The target is a GIY-YIG nuclease family protein from Bacillota. Its site comprises a strand, a neighbouring helix and the loop that follows that helix.

Target sequence: MKFYRYLYVGDTVRNPGRVKWKLKHHAGVQVYVITLAPSPDQLEIFHSAYLKQKFYRYHPPIVVGIAASHNEAVEIVIKMTQECLKTLGNCDLKEFLKRKANKR

Starting nanobody, numbered sequentially rather than by an antibody scheme: EVQLVESGGGLVQAGGSLRLSCAASGFTFSTIYSGWYRQAPGKQRVVVASIFSNGLILYPDSVKGRFTISRDNAKNTVYLQMNSLKPEDTAVYYCAKLTVGYDSATMHWGQGTQVTVSS

Backbone model:
Amino acid sequence: MKFYRYLYVGDTVRNPGRVKWKLKHHAGVQVYVITLAPSPDQLEIFHSAYLKQKFYRYHPPIVVGIAASHNEAVEIVIKMTQECLKTLGNCDLKEFLKRKANKR
Amino acid sequence: EVQLVESGGGLVQAGGSLRLSCAASGFTFSTIYSGWYRQAPGKQRVVVASIFSNGLILYPDSVKGRFTISRDNAKNTVYLQMNSLKPEDTAVYYCAKLTVGYDSATMHWGQGTQVTVSS
């Protein structure tokens, strides 16, 4: 799996570097991840335990956010939407994240 | 399936007021964001009001102090009160909702309602 260059981390996530390491190595960390989806219109939000599914071996996700709870993951999506509105004047979150990653 | 229907558009004189409504139906997911957008002929669709589930409200400078977004959760309806209207406010107005299900976040759009502000 890959992590977004400007990863969104929930305020209640302790030791985010360790959490990223545990996610990469399947070390059993319990967090919610926000990912770029194969679907053109959506972000996905799910518990890290779902990363054990066979689908994610063949389709490794791009993680754009990590949160300690589903509610905190929703707050991250709210923050992304606010930033997108300020920058682009719309709610095209995937385009916003793509453009943000490509700026120096 | 979520469907959004705008109403309340029409013709109004400059300086006048209109109130738009956006009724949602087929609702099975939490709404985390509702917004009003407008598109004038030949221009891009741009935001004019936003309301988030956490209570945050945002307006661009072009409408700040003139437009007010509100919601009635019991009716699944979002409103836009437009005061001190100017000819440059003439556009098709769309409502949008961002919903979060268990595993995804999805944006929904209405069909739009015309607002025309005469001199």

Nothing here was measured; every structure and outcome is a prediction.

Initially, the binder's CDR3 paired its backbone with target strand residues Leu43 and Ile45. Binder Ile32, Tyr33, Phe52 and Val100 lay along the target helix from Val74 to Leu85, while binder Tyr37, Val47 and Met107 met the loop. Each mutant was made from the best design so far, called the parent.

Binding-wise, the L56Y+S104V mutant was predicted to be essentially unchanged. In CDR2, Tyr56 only grazed target Gln82, where leucine had packed, while Val104 in CDR3 settled against target Gln42. The effects may have cancelled, and the parent stayed.

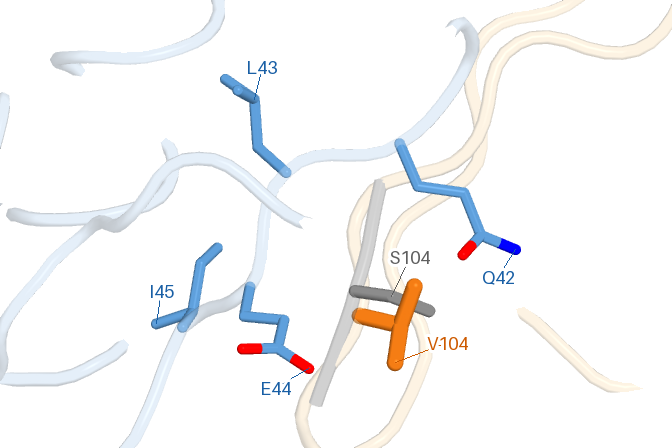
S104V beside target residues Gln42 to Ile45, with the old side chain gray, the new one orange and the target's residues blue. Each close-up shows one of several predicted models, with close polar atoms joined by dashes; some don't hold up in repeat predictions, and the text doesn't count them.

Given S104G, the binder was expected to bind no differently, and the change was dropped. Serine and glycine both merely brushed the target strand, and a new hydrogen bond from the binder's Gly101 backbone to target His70 brought no evident benefit.

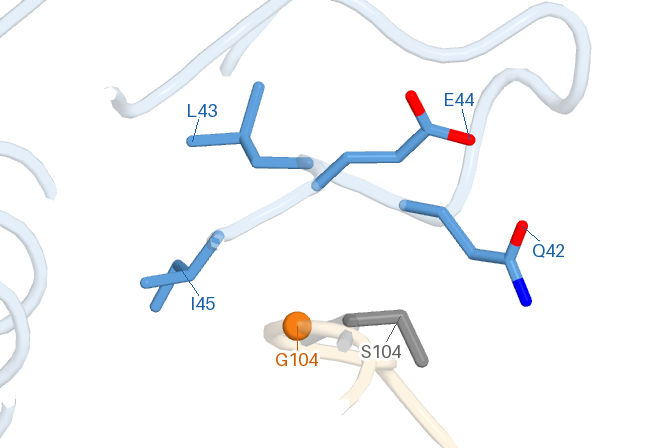
S104G beside target residues Gln42 to Ile45.

What T106V did, basically, was leave predicted binding as it was. This CDR3 position traded a hydrogen bond to target Gln42 for packing against target Asp41. Threonine was kept.

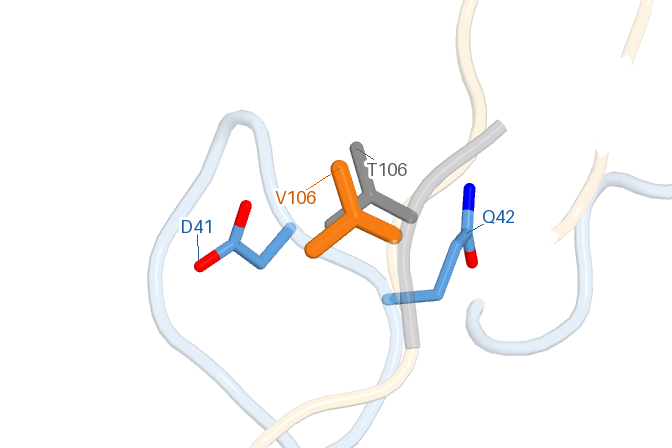
T106V with target Asp41 and Gln42.

In modelled binding, the Y102D mutant was improved, and it became the parent. The backbone hydrogen bond to target His70 shifted from CDR3 residue 102 to Gly101, and binder Ser104 now packed against and hydrogen-bonded to target Gln42. The aspartate itself made little contact, so it may have helped by resettling the loop.

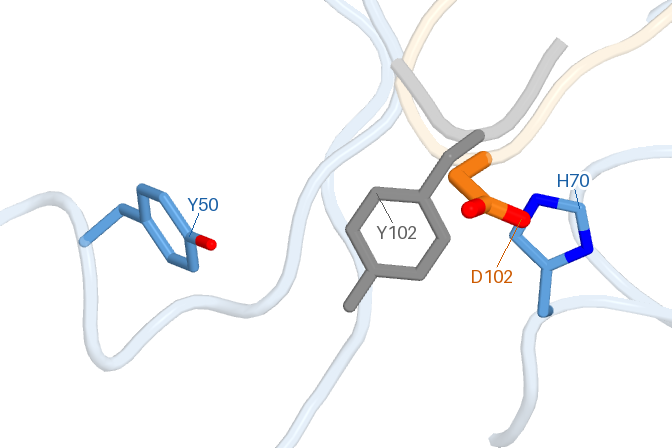
Y102D with target Tyr50 and His70.

With L58G+D102S+S104R, the binder was predicted to bind worse. Its Arg104 formed salt bridges with target Asp41 and Glu44, replacing serine's bond to Gln42. However, Gly58 in CDR2 gave up a light touch on target Lys86, and the bond to target His70 disappeared. Complementary charge was not enough in this combination.

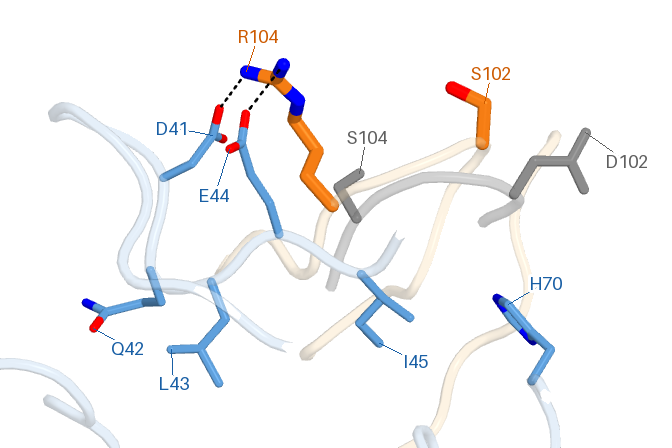
D102S+S104R with target Asp41, Gln42, Glu44 and His70.

The effect of L58Q+V100H+A105Y was to reduce predicted binding sharply. Binder Gln58 only skimmed the helix, and Tyr105 extended the strand pairing but lost alanine's packing on target Val77. Binder His100 lost valine's contact with target Val74. Uncovering these nonpolar helix residues was a plausible cost.

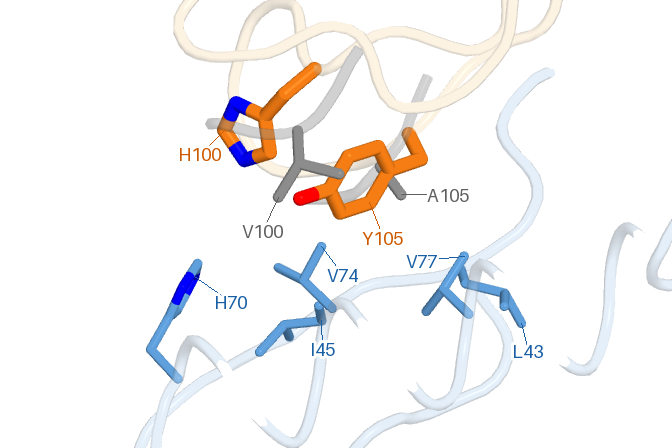
V100H+A105Y with target Leu43, Ile45, Val74 and Val77.

Computed binding was impaired in the L56E+S104G mutant. Binder Glu56 hydrogen-bonded to target Gln82 instead of packing on it, but the bonds to target Gln42 and His70 were lost. Glycine, harmless earlier, now removed a serine that was engaging the target, though either change could be responsible.

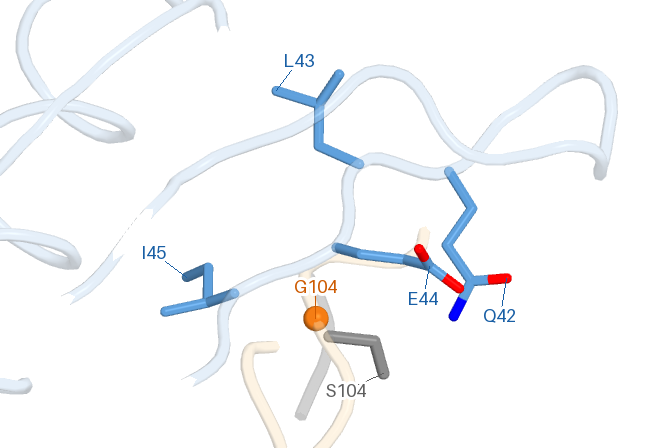
S104G with target Gln42, Leu43, Glu44 and Ile45.

Given L58Q+G101T, the binder was expected to bind far worse. Its Gln58 stayed peripheral, Thr101 lost glycine's backbone bond to target His70, and Ser104 let go of target Gln42. Glycine may allow a CDR3 shape that threonine resists, but this change was not tested alone.

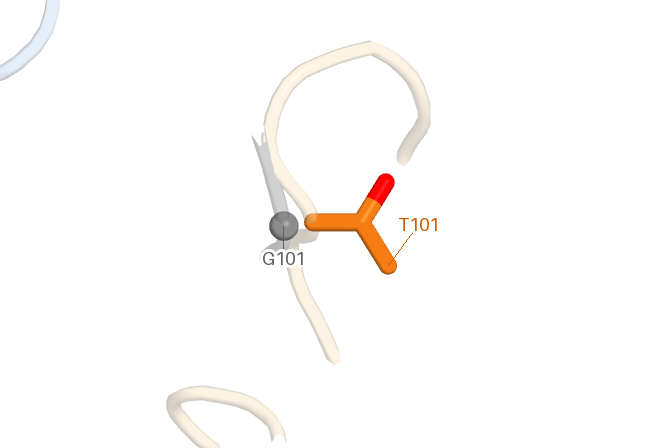
G101T, with no target residue near enough to be drawn.

What D103T did was reduce predicted binding. Threonine preserved this CDR3 position's backbone bond to target Ile45, but its neighbours rearranged. Binder Gly101 and Ser104 lost their bonds to target His70 and Gln42, and new bonds to target Asp41 and the Gln42 backbone apparently did not compensate.

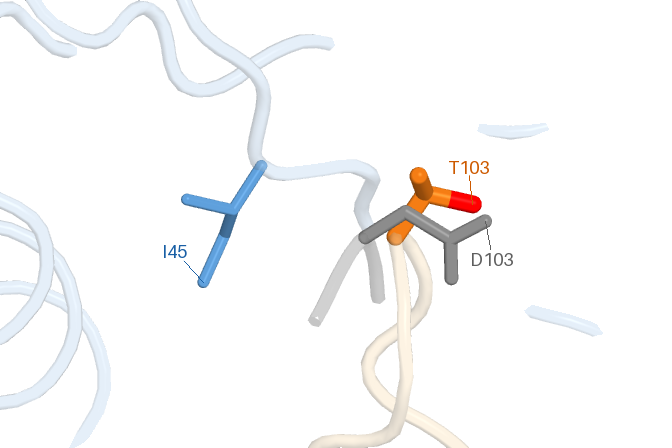
D103T with target Ile45.

Binding-wise, the M107Y mutant was predicted to be impaired. At the end of CDR3, tyrosine retained methionine's contacts with target Asp41 and Cys91, reached target Leu93 and hydrogen-bonded to target Thr81. These added contacts do not explain the loss, although burying a hydroxyl can be costly.

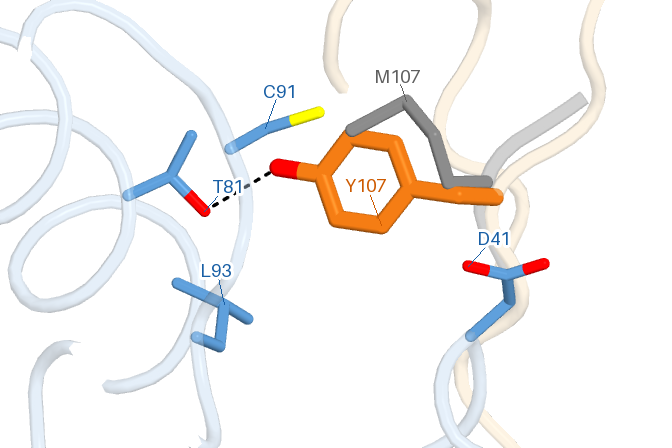
M107Y with target Asp41, Thr81, Cys91 and Leu93.

With L56F+D103T+M107F, the binder was predicted to bind better, and all three changes were carried forward. Binder Phe56 packed on target Lys86 as well as Gln82, while Thr103 maintained the strand pairing. Binder Phe107 reached target Leu93 without bringing a hydroxyl, and framework Trp109 joined it on target Cys91. Broader nonpolar packing may explain the gain, especially as D103T alone had been unfavorable.

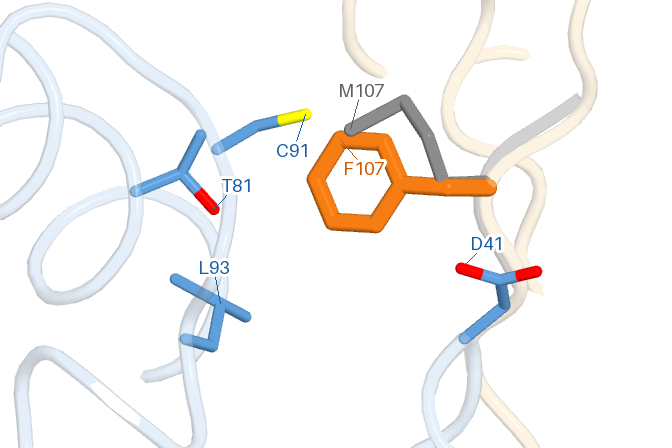
M107F with target Asp41, Thr81, Cys91 and Leu93.

What F56D+S104T did was boost modelled binding, making this mutant the parent. Binder Asp56 replaced aromatic packing with a hydrogen bond to target Gln82, whose amide suits a carboxylate partner. Binder Thr104 touched the strand as lightly as serine had. Binder Ile32 gained packing on target Val77, and Leu58 shifted from target Leu85 to Gln82. Neither change can take sole credit.

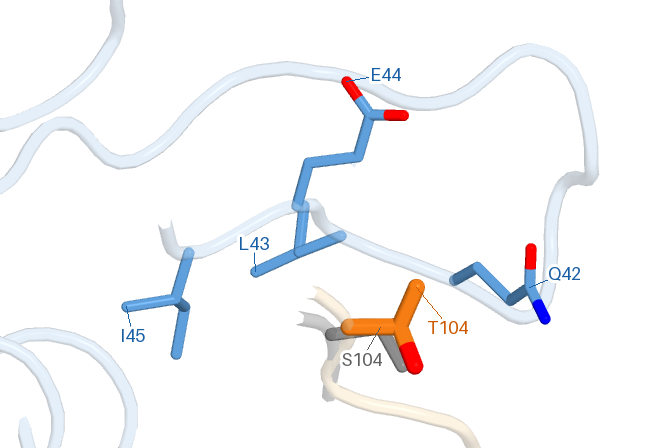
S104T beside target residues Gln42 to Ile45.

In predicted binding, the L58F+T103D mutant was impaired. Binder Phe58 held target Lys86 but no longer Gln82. Binder Asp103 kept the backbone bond but lacked the packing on target Phe46 and Tyr50 that threonine made in this parent. Threonine's methyl group may by then have suited that aromatic patch.

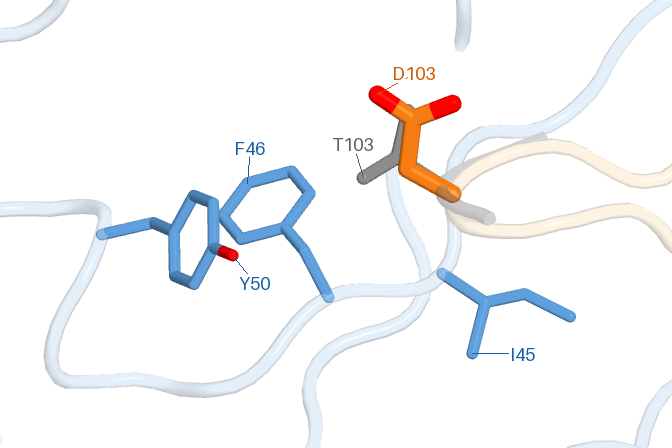
T103D with target Ile45, Phe46 and Tyr50.

Given T104G, the binder was expected to bind worse. Both residues only grazed the strand, but binder Thr106 lost its hydrogen bond to target Gln42. Threonine may have steadied CDR3 in a way that the dispensable serine of the starting design had not.

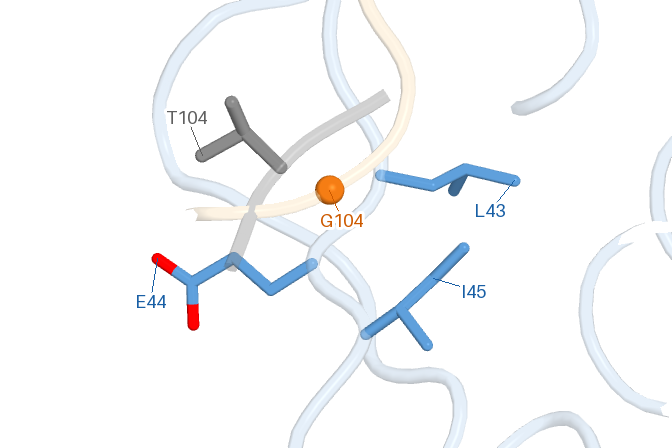
T104G with target Leu43, Glu44 and Ile45.

The effect of L98G+T104Q was a large drop in computed binding. In CDR3, Gly98 lost leucine's slight contact with target Val77 and Thr81, while Gln104 gained little on the strand. Binder Tyr37 left target Cys91, and the bond to target Gln42 broke again. Such small direct changes suggest that the loop lost internal support.

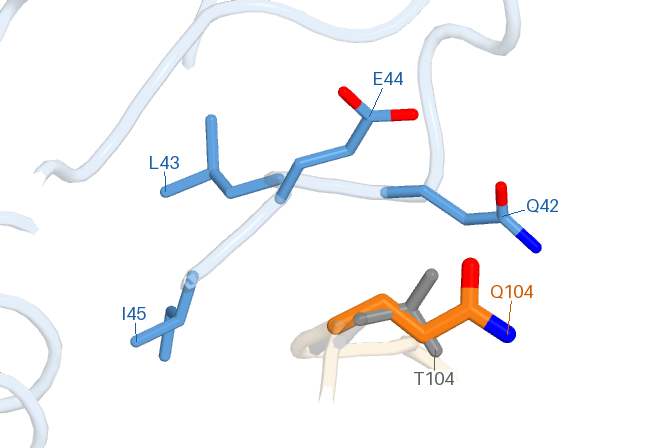
T104Q beside target residues Gln42 to Ile45.

Binding-wise, the D56I+T106V mutant was predicted to be severely impaired. The nonpolar replacements could not hydrogen-bond to target Gln82 and Gln42, and binder Leu58 also stopped packing on Gln82. The earlier tolerance of T106V points toward position 56, although that test used a different parent.

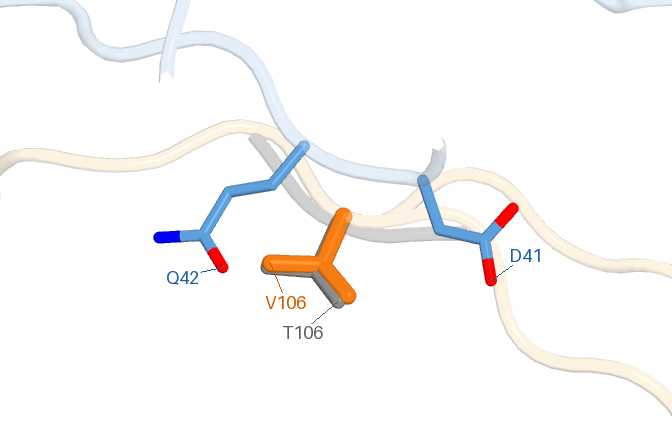
T106V with target Asp41 and Gln42.

With D56Y+L58Y+F107L, the binder was expected to bind far worse. Its Tyr56 packed on target Gln82 without the hydrogen bond, and Tyr58 made no lasting contact. Binder Leu107 retained target Cys91 but lost Leu93 and the backbone bond to Asp41. Both CDR2 and CDR3 gave up contacts, so the cost may have been shared.

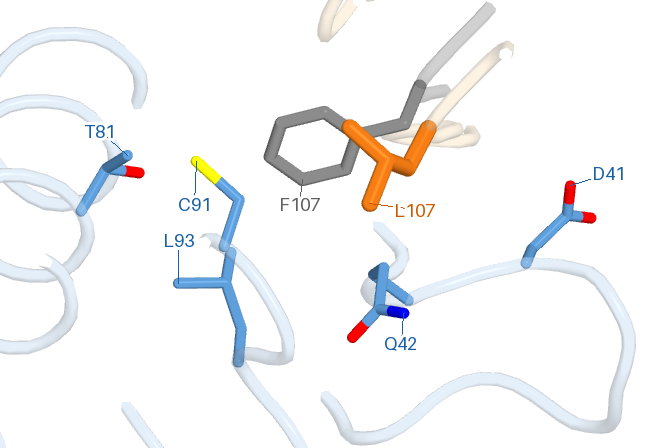
F107L with target Asp41, Gln42, Thr81, Cys91 and Leu93.

The best design overall carried L56D+Y102D+D103T+S104T+M107F and was predicted to bind far better than the start, with a confidently modelled interface.

Final sequence: EVQLVESGGGLVQAGGSLRLSCAASGFTFSTIYSGWYRQAPGKQRVVVASIFSNGDILYPDSVKGRFTISRDNAKNTVYLQMNSLKPEDTAVYYCAKLTVGDTTATFHWGQGTQVTVSS

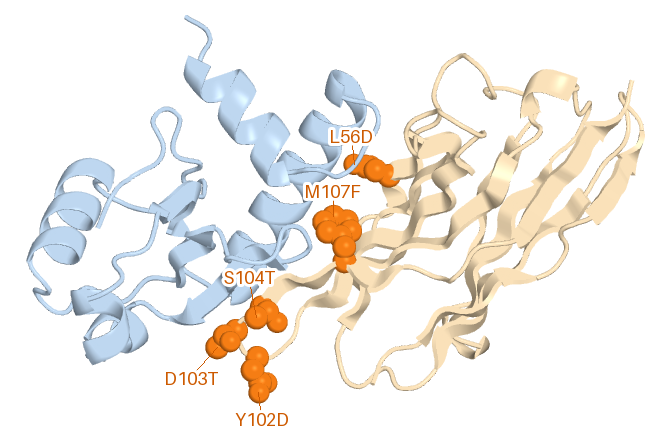
The final complex, with the target pale blue, the binder pale orange and side chains that differ from the start as orange spheres.

Against this target, the predictions favor a CDR3 whose backbone at 103, 105 and 107 pairs with target Ile45, Leu43 and Asp41. They also favor nonpolar cover for the helix from binder Ile32, Tyr33, Phe52 and Val100, with framework Tyr37, Val47 and Trp109 on the adjoining loop. The preferred combination has phenylalanine at 107 against target Cys91 and Leu93, and short polar side chains at 56 and 106 for target Gln82 and Gln42. Binder Asp102 and Thr104 appear to help indirectly, whereas Thr103 was favored only alongside other changes.

The predictions argue against tyrosine at binder position 107 and glycine in place of Thr104. They also suggest keeping binder Leu58, Leu98, Val100, Gly101 and Ala105, since every mutant that replaced one fared worse, although none was changed alone.